# Recognition of an Ignicoccus thioredoxin domain-containing protein by a nanobody

The target is a thioredoxin domain-containing protein from Ignicoccus, possibly one domain of it: MITSYEEFEEKIKEGVSVVVFTAEWVPASKRLVEKLVEYLENFKVKVIEVDVAMAPRVMSEERVFIIPTVKVYLNGKVVITQEDTTGNVAVDAEHLRRALKEVMKRKGVPLR

The starting binder is a nanobody of 112 residues: EVQLVESGGGLVQAGGSLRLSCVASGIIISRNEIAWYRQPPGNERDWVATIYGNLRIYADSVKGRFTVSRDNAKNTLYLQMNSLEPEDTATYYCWDRNNNIWGQGTLVTVSS

A model of the two together, with the target as the first chain:
Amino acid sequence: MITSYEEFEEKIKEGVSVVVFTAEWVPASKRLVEKLVEYLENFKVKVIEVDVAMAPRVMSEERVFIIPTVKVYLNGKVVITQEDTTGNVAVDAEHLRRALKEVMKRKGVPLR
Amino acid sequence: EVQLVESGGGLVQAGGSLRLSCVASGIIISRNEIAWYRQPPGNERDWVATIYGNLRIYADSVKGRFTVSRDNAKNTLYLQMNSLEPEDTATYYCWDRNNNIWGQGTLVTVSS
């Protein structure tokens, strides 16, 4: 469980990190974490949950204003931001997966 | 016939703003996954942003500066580009993923 910005920075520092900003009052945001773990299980990525009630400074420093938001980091630098939901977390996860593949292919970063 | 027509490109000074339009015919644009791509001179096409329903996904290079939106009554997608930089110089295309149809493109030139 992430509670500080320093802990967050350390967790995203190396490799590909798929960070989901969640809240208990937005249940779909918690389900999106589960779908991303499932849909990305064969990729060499970390799926990281940031519950904004537990880590409000991470939310503010990363300028997250919408729940859910997914940010993908490559070696600590954001490369994709996905905001909001279609109303279907499986569709949301598939869109994130496609964007991830395209961006990492463009950057020459293997996902497997 | 499905057609996408981009417009609104032109010459703009660094720091300026520009709004591109993508007018669709033969589809109902709100039902499809539509993306903006750009092709800088001498380079390959590069993904910029995607819109599907309420979901918005942005590449890192444009997040915070570009906003994608849709006007369903006009069957038109917009790309609002703020804080433009010379690196944003490119031909901008909209793409309908569902039908795999590209527009003809609109050129944006950002001078320093």
């Amino acid at each position: 469980m992430i509670t500080s910005y320093e802990e967050f920075e350390e967790k995203i520092k190396e490799g590909v990190s798929v960070v989901v900003f969640t809240a208990e009052w937005v249940p779909a945001s918690k389900r999106l974490v589960e779908k991303l773990v499932e849909y990305l299980e064969n990729f060499k990525v970390k799926v990281i949950e940031v519950d904004v009630a537990m880590a409000p400074r991470v939310m503010s420093e990363e300028r997250v204003f919408i729940i859910p938001t997914v940010k993908v980091y490559l070696n600590g630098k954001v490369v994709i931001t996905q905001e909001d939901t279609t109303g279907n977390v499986a569709v949301d996860a598939e869109h994130l997966r496609r964007a991830l593949k395209e961006v990492m292919k463009r950057k020459g970063v293997p996902l497997r | 016939e499905v057609q996408l027509v981009e417009s609104g490109g032109g010459l703009v000074q660094a720091g300026g703003s520009l709004r591109l339009s993508c007018v669709a015919s033969g589809i109902i644009i709100s039902r499809n996954e539509i993306a903006w791509y750009r092709q800088p001179p001498g380079n390959e096409r590069d993904w910029v942003a995607t819109i599907y329903g309420n979901l918005r996904i942005y590449a890192d290079s444009v997040k915070g500066r570009f906003t994608v939106s849709r006007d369903n009554a006009k069957n038109t997608l917009y790309l609002q580009m703020n804080s433009l930089e010379p690196e944003d110089t490119a031909t901008y295309y909209c793409w309908d993923r569902n039908n795999n149809i590209w527009g003809q493109g609109t050129l944006v030139t950002v001078s320093s």

Residues are numbered sequentially along each chain, not by an antibody scheme. All structures and effects described here are computed predictions, untested by experiment.

## The site

The target presents a strand and a loop beside a helix. The binder's second complementarity-determining region (CDR2) and adjoining framework run along the strand, with Arg56, Tyr58 and Asp60 making backbone hydrogen bonds to target Glu83, Thr81 and Val79, respectively.

On the helix, target His95 is surrounded by binder Glu33, Tyr52, Leu55 and Ile57. Farther along, framework Trp47 covers target Ile80, Ala99, Glu102 and Val103. Binder Tyr37 hydrogen-bonds to target Glu102, while binder Glu44 and Asp46 form salt bridges with target Arg106.

Each candidate is made by mutating the best design so far and is compared with it.

## Ile57Leu + Tyr58Gly

Ile57Leu + Tyr58Gly makes predicted binding much weaker. In the starting CDR2, Ile57 rests against target Gln82 and His95, and Tyr58 pairs with the backbone of target Thr81. The candidate has no reliable placement on the target. Leucine branches differently and glycine loosens the backbone, so either could disturb the strand pairing. Neither is kept.

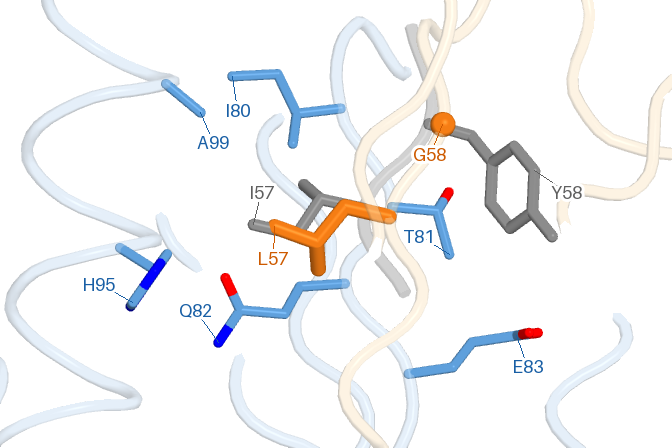
Ile57Leu + Tyr58Gly overlaid on the earlier pose near target Thr81, Gln82 and His95, with old side chains gray, new ones orange and target residues blue. Only one of the repeated predictions is pictured each time, with dashes for its possible hydrogen bonds; the text counts only contacts that most of the models share.

## Asn54Tyr

The sequence containing Asn54Tyr is predicted to bind far more loosely. Asn54 of CDR2 only grazes target Glu83, Asp84 and Thr85, yet its replacement leaves the complex poorly defined. An aromatic ring may be too bulky beside this target loop, and Asn54 stays.

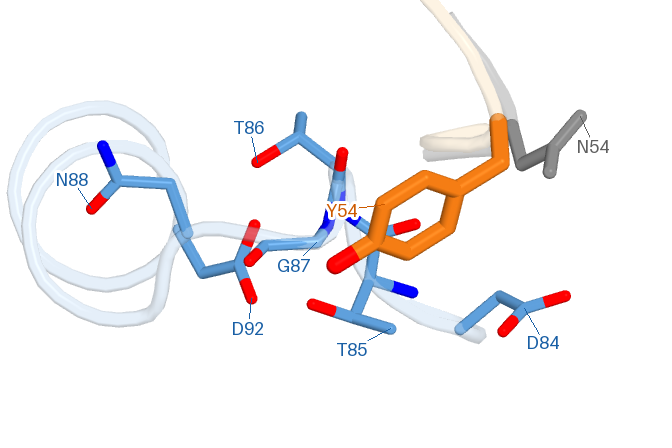
Asn54Tyr overlaid on the earlier pose, beside target Asp84, Thr85 and Thr86.

## Arg97Gln

Our calculations indicate that Arg97Gln strongly disfavors complex formation. Arg97 of CDR3 lies against target Arg98, so removing its charge might seem helpful, but the glutamine candidate finds no convincing binding mode. Arginines can stack their flat guanidinium groups despite like charges, and nearby binder Glu33 may offset the repulsion. Arg97 is retained.

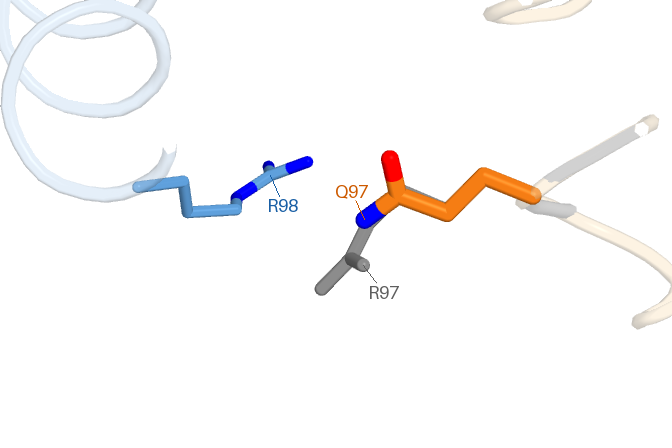
Arg97Gln placed on the earlier pose, next to target Arg98.

## Tyr58Pro

Consider Tyr58Pro. Relative to the starting design, predicted affinity is sharply lowered. Proline has no amide hydrogen and restricts backbone geometry, which probably conflicts with the pairing between binder residue 58 and target Thr81. No dependable complex emerges, and the starting design stands.

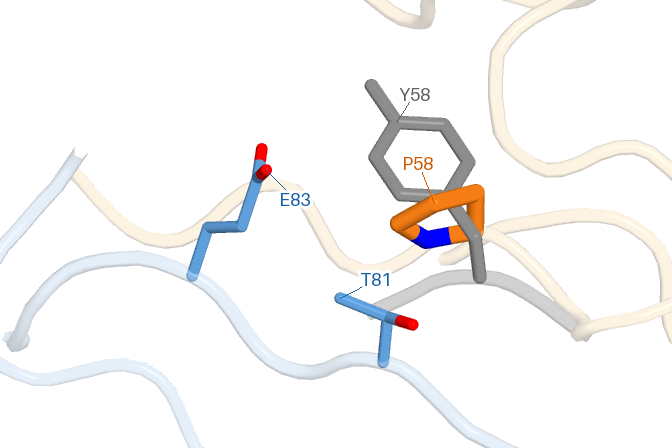
Tyr58Pro superimposed on the earlier pose, with target Thr81 and Glu83.

## Tyr58Gln

Tyr58Gln makes predicted binding stronger. Glutamine preserves the backbone bond to target Thr81, and the differences appear around it. Binder Arg56 gains a salt bridge to target Glu83, Leu55 reaches target Asp92, and Ile57 exchanges target His95 for Ile80. Packing is lost between binder Tyr37 and target Glu102, and between binder Lys63 and target Thr81. The benefit may come from a small resettling of CDR2. This candidate becomes the best design so far.

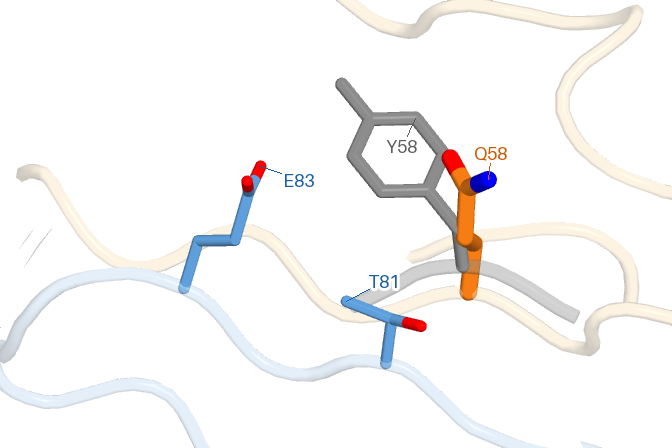
Tyr58Gln beside target Thr81 and Glu83.

## Ile57Gln

The sequence containing Ile57Gln is expected to bind much more loosely. Binder Ile57 now sits among target Ile80, Gln82, Leu96 and Ala99, a largely nonpolar patch between strand and helix. The candidate cannot be placed with confidence, perhaps because in this sequence the amide sheds water without finding compensating hydrogen bonds. Ile57 stays.

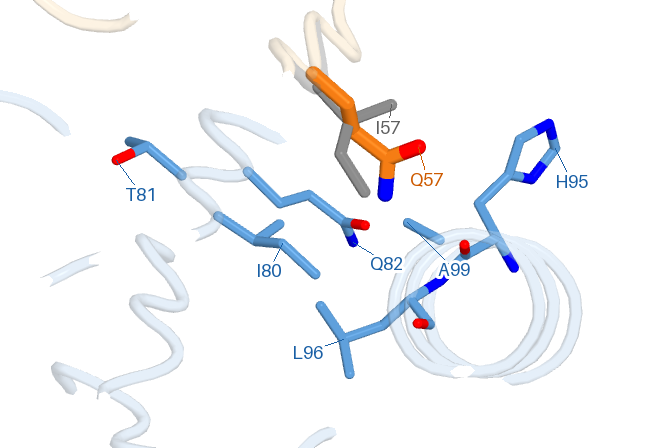
Ile57Gln overlaid on the earlier pose, among target Ile80, Gln82, Leu96 and Ala99.

## Glu33Gln + Tyr52His

Our calculations indicate that Glu33Gln + Tyr52His strongly disfavors association. Glu33 of CDR1 hydrogen-bonds to target His95 and forms a salt bridge with Arg98, while binder Tyr52 covers target Thr86, Val91 and His95. The candidate has no settled orientation and is dropped. Loss of the negative charge is a plausible cause, although the pair does not isolate it.

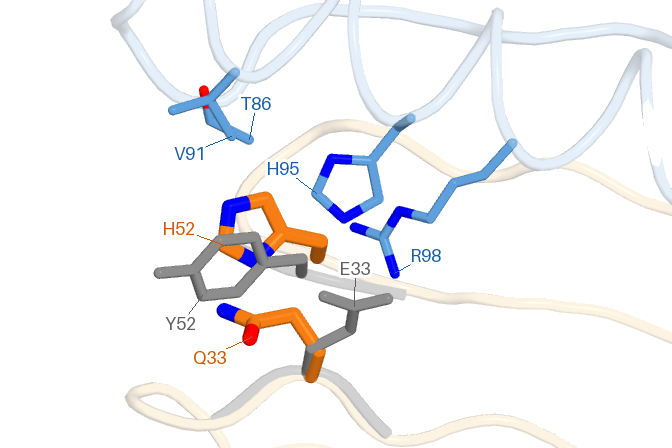
Glu33Gln + Tyr52His placed on the earlier pose, with target Thr86, Val91, His95 and Arg98.

## Ile57Thr

Consider Ile57Thr. Relative to the best design so far, computed affinity is essentially neither raised nor lowered. Threonine gives up contact with target Ile80, Leu96 and Ala99, but stays against Gln82 and hydrogen-bonds to it. It shares isoleucine's strand-friendly beta branching, and the polar bond appears to balance the lost packing. With no clear gain, Ile57 remains.

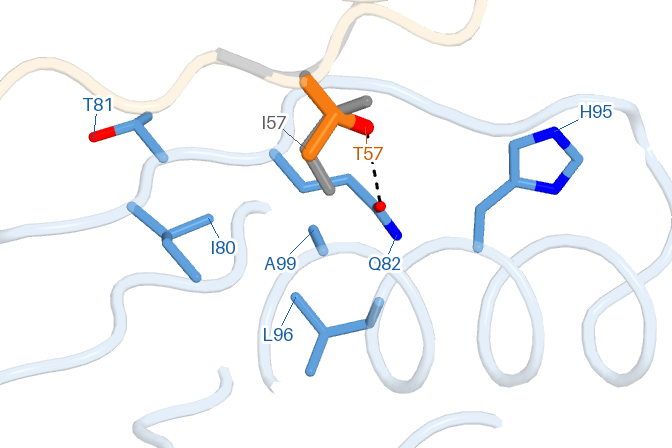
Ile57Thr among target Ile80, Gln82, Leu96 and Ala99.

## Tyr52Gln + Leu55Tyr

Tyr52Gln + Leu55Tyr makes modelled binding much weaker. Both original CDR2 residues touch target Thr86 and His95, and Leu55 also fits against target Gln82, Thr85 and Asp92. The pair removes one ring and adds another in an apparently tight space. Either change could explain why no credible complex forms, and both are discarded.

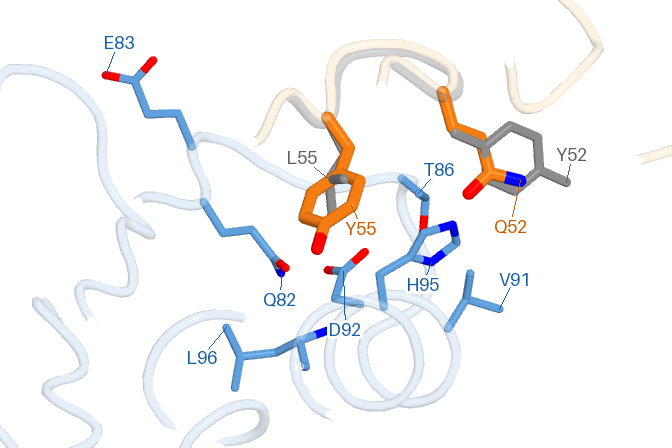
Tyr52Gln + Leu55Tyr overlaid on the earlier pose, near target Gln82, Thr86, Asp92 and His95.

## Glu33Val

The sequence containing Glu33Val is predicted to bind far more loosely. Short and nonpolar, valine can reproduce neither the hydrogen bond to target His95 nor the salt bridge to Arg98. The binder's placement becomes uncertain, suggesting that these polar links help to anchor it. Glu33 stays.

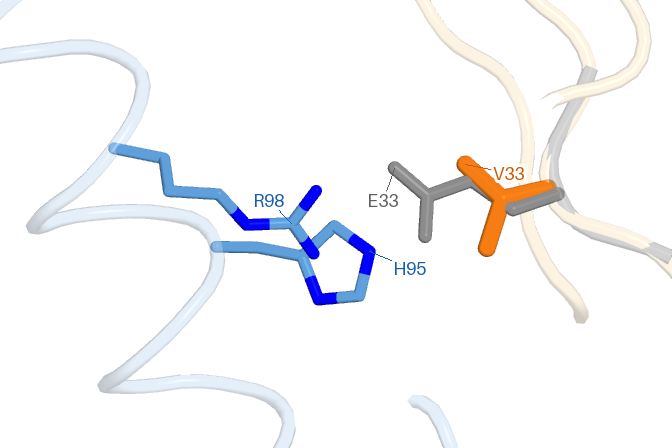
Glu33Val superimposed on the earlier pose, facing target His95 and Arg98.

## Glu33Asn

Our calculations indicate that Glu33Asn also strongly disfavors complex formation. Asparagine can form hydrogen bonds, but is neutral and shorter than glutamate, and it yields no reliable complex. Polarity alone thus seems insufficient opposite target His95 and Arg98. Glutamate is kept, and probably matters for its charge, its reach or both.

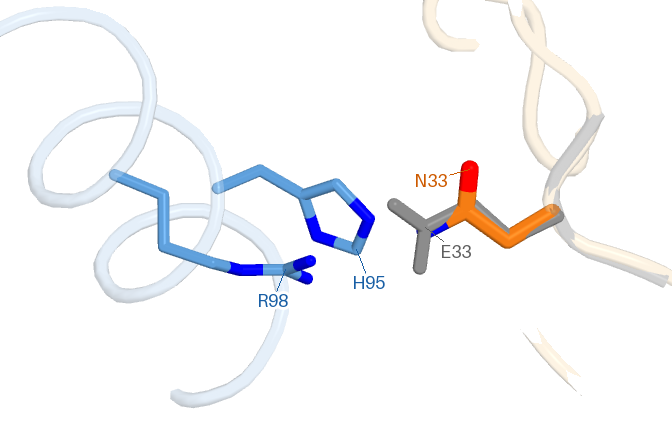
Glu33Asn placed on the earlier pose, facing target His95 and Arg98.

## Leu55Ile + Arg56Lys

Consider Leu55Ile + Arg56Lys. Predicted affinity falls far below that of the best design so far. Binder Leu55 fits between the target's loop and helix, and Arg56 holds target Glu83 through both backbone and side chain. The mutations conserve hydrophobicity and charge, yet leave no well-defined interface, which points to side-chain shape as a possible cause. Neither is carried forward.

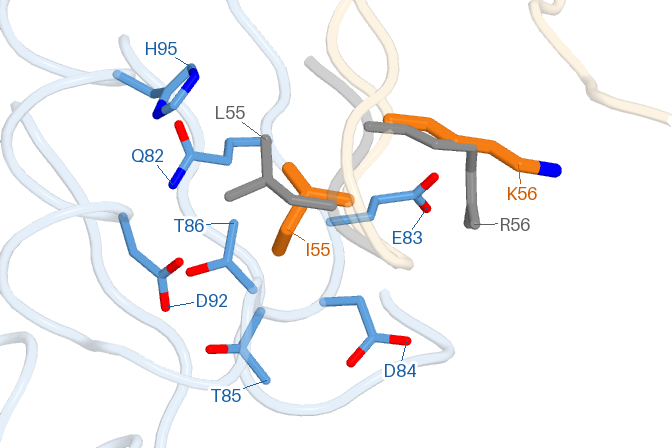
Leu55Ile + Arg56Lys overlaid on the earlier pose, with target Gln82, Glu83, Thr86 and His95.

## Gly53Lys

Gly53Lys makes predicted binding stronger. Gly53 of CDR2 has no persistent contact with the target, whereas lysine lies against target Thr86. No salt bridge appears, so the gain may reflect packing by the lysine's methylene groups or a less flexible loop. The best design so far now carries Lys53 and Gln58.

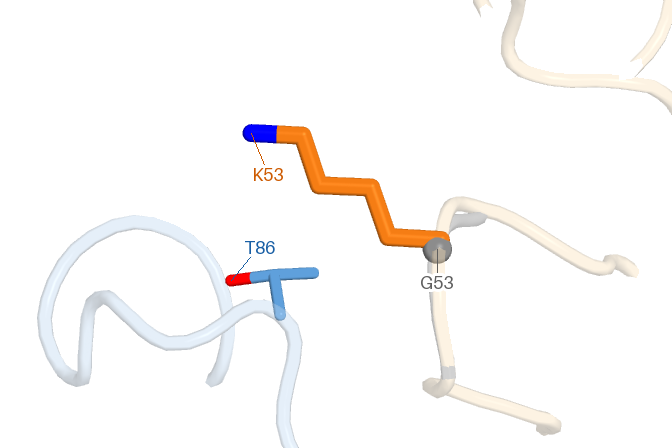
Gly53Lys beside target Thr86.

## Arg56Lys + Ile57Gln

The sequence containing Arg56Lys + Ile57Gln is computed to bind much more loosely. Arg56's bonds to target Glu83 and Ile57's packing between strand and helix disappear as the binder shifts position. Lys56 finds no lasting partner, and Gln57 merely brushes target Trp25 and Val26, away from the original site. The loss resembles that from Ile57Gln alone, and the pair is dropped.

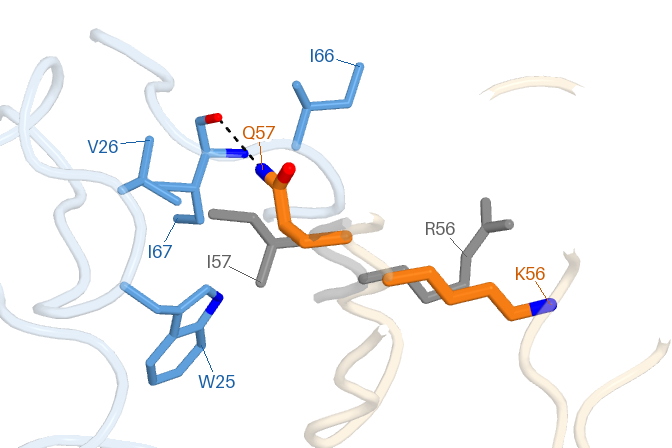
Arg56Lys + Ile57Gln near target Trp25, Val26, Ile66 and Ile67, with the earlier binder overlaid on the candidate's pose.

## Tyr52His + Ile57Gln

Our calculations indicate that Tyr52His + Ile57Gln is roughly neutral toward complex formation. His52 loses tyrosine's contact with target Val91 but hydrogen-bonds to His95, which gives up its hydrogen bond to binder Glu33. Gln57 leaves the nonpolar patch and bonds to target Gln82 and the His95 backbone. Binder Leu55 adds a backbone bond to target Thr85, while framework Tyr37 and Trp47 gain packing against target Glu102 and Ile80, respectively.

Glutamine at 57 is therefore tolerated in this setting, perhaps because its amide now has partners. The candidate offers no clear advantage and is not adopted.

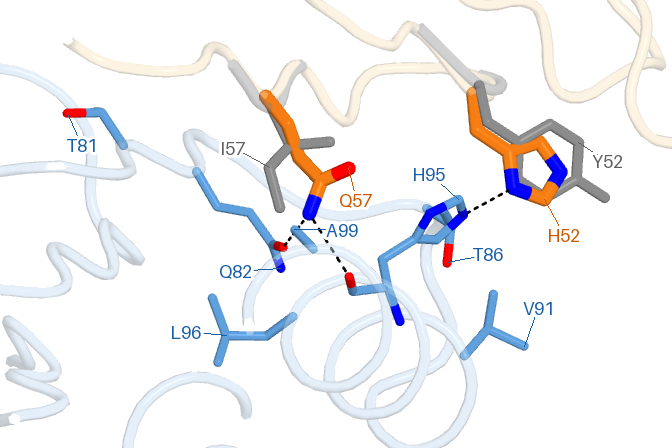
Tyr52His + Ile57Gln with target Gln82, Thr86, Val91 and His95.

## Thr50Lys + Ala59Pro

Consider Thr50Lys + Ala59Pro, both in CDR2. Relative to the best design so far, predicted affinity is lowered. Thr50 only skims target His95, and lysine brings a positive charge close to target Arg98. Residue 59 makes marginal contact around target Val79 as either alanine or proline. Charge repulsion, backbone strain or both may be responsible, and neither mutation is kept.

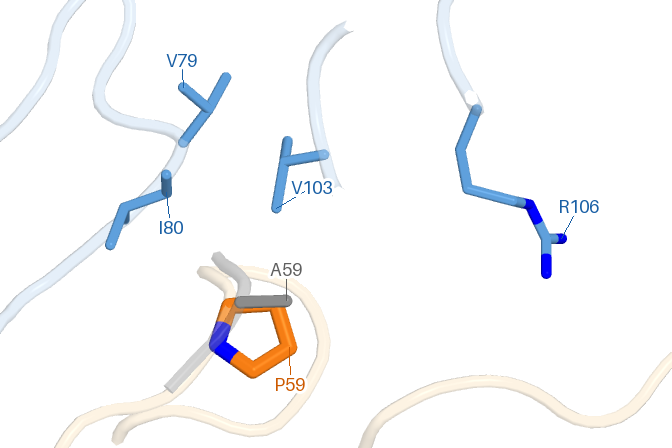
Ala59Pro near target Val79, Ile80, Val103 and Arg106.

## Glu33Gln + Lys53Leu

Glu33Gln + Lys53Leu makes expected binding much weaker. The pair neutralizes the binder's salt-bridge partner for target Arg98 and replaces the lysine lying against target Thr86. The candidate lacks a trustworthy binding mode and is set aside. This agrees with the other Glu33 replacements, although Lys53Leu may contribute.

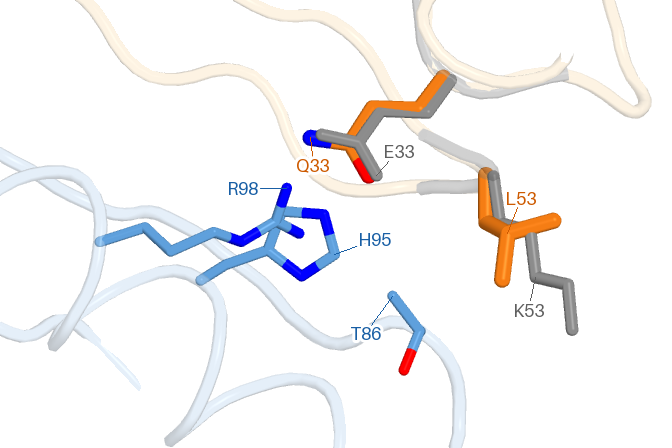
Glu33Gln + Lys53Leu overlaid on the earlier pose, with target Thr86, His95 and Arg98.

## Arg56Lys

The sequence containing Arg56Lys is predicted to bind with about the same tightness. Lysine keeps the backbone bond to target Glu83 but loses the salt bridge, which thus seems dispensable. By inference, the earlier losses involving Arg56Lys owe more to Leu55Ile and Ile57Gln, or to the combinations. Arg56 remains in place.

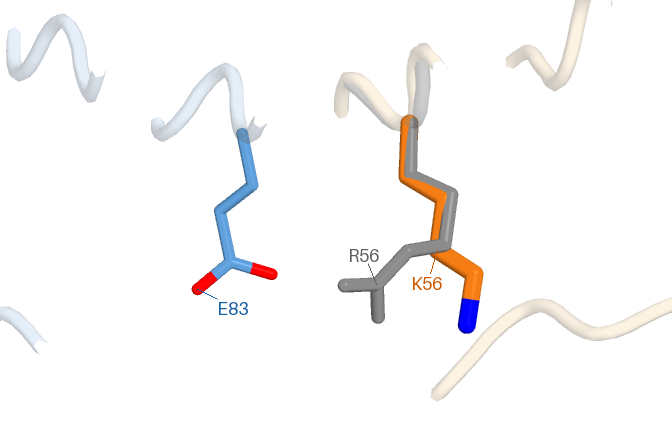
Arg56Lys beside target Glu83.

## Tyr52His + Gln58Tyr

Our calculations indicate that Tyr52His + Gln58Tyr favors complex formation. His52 stays against target Thr86 and His95, releases Val91, and again replaces binder Glu33 as the hydrogen-bond partner of His95. The restored Tyr58 keeps the backbone bond to target Thr81. Binder Leu55 gains a backbone bond to target Thr85, and Tyr37 regains packing against target Glu102.

These gains also appear with Tyr52His + Ile57Gln, suggesting that the smaller ring lets CDR2 settle against the target loop, but neither mutation can be credited alone. Both are carried forward.

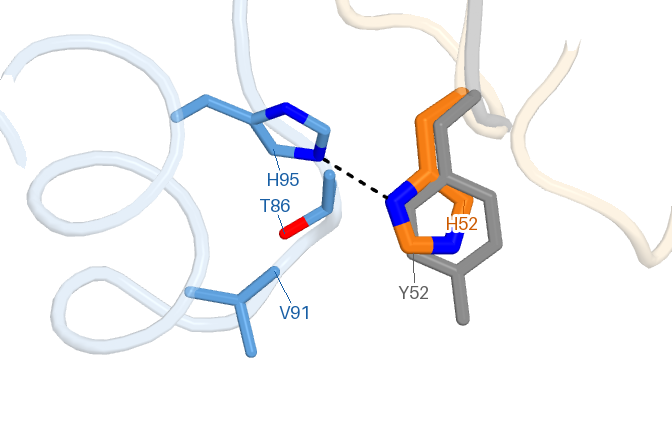
Tyr52His with target Thr86, Val91 and His95.

## What the target asks of a binder

The best design overall is this last candidate: EVQLVESGGGLVQAGGSLRLSCVASGIIISRNEIAWYRQPPGNERDWVATIHKNLRIYADSVKGRFTVSRDNAKNTLYLQMNSLEPEDTATYYCWDRNNNIWGQGTLVTVSS

With position 58 back to tyrosine, it differs from the start by Tyr52His + Gly53Lys. It is predicted to bind much more strongly than the starting design, through a confidently modelled interface.

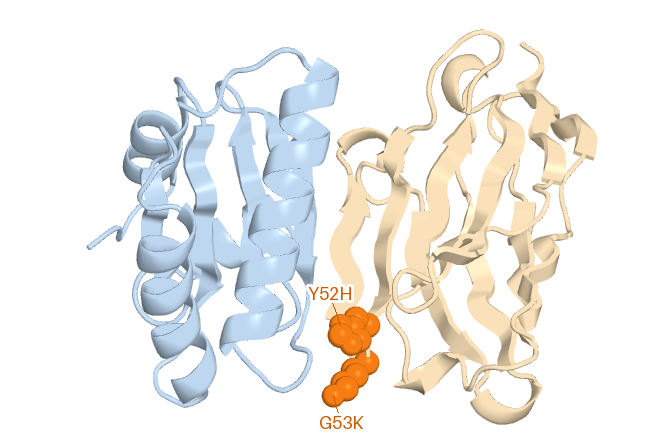
The whole final complex, target pale blue and binder pale orange, with the side chains from Tyr52His + Gly53Lys as orange spheres.

The predictions favor a binder whose backbone at positions 55, 56, 58 and 60 pairs with target Thr85, Glu83, Thr81 and Val79. Position 56 accepts arginine or lysine, and position 58 tyrosine or glutamine. Leucine suits position 55, between loop and helix. Position 57 accepts isoleucine for nonpolar packing or threonine for a bond to target Gln82, whereas glutamine is tolerated only alongside His52.

Around target Thr86, His95 and Arg98, the favored binder has glutamate at 33, arginine at 97, lysine at 53, and histidine at 52 in combination with Tyr58. Framework Trp47 supplies an aromatic surface for the helix, Tyr37 a hydrogen bond to target Glu102, and Asp46 a countercharge for target Arg106, although no candidate varies them.

The predictions argue against replacing binder Glu33 with a neutral residue, exchanging Arg97 for glutamine, or placing tyrosine at 54 or proline at 58. Glycine at 58, isoleucine or tyrosine at 55, lysine at 50 and proline at 59 also warrant caution, though each is seen only together with another mutation.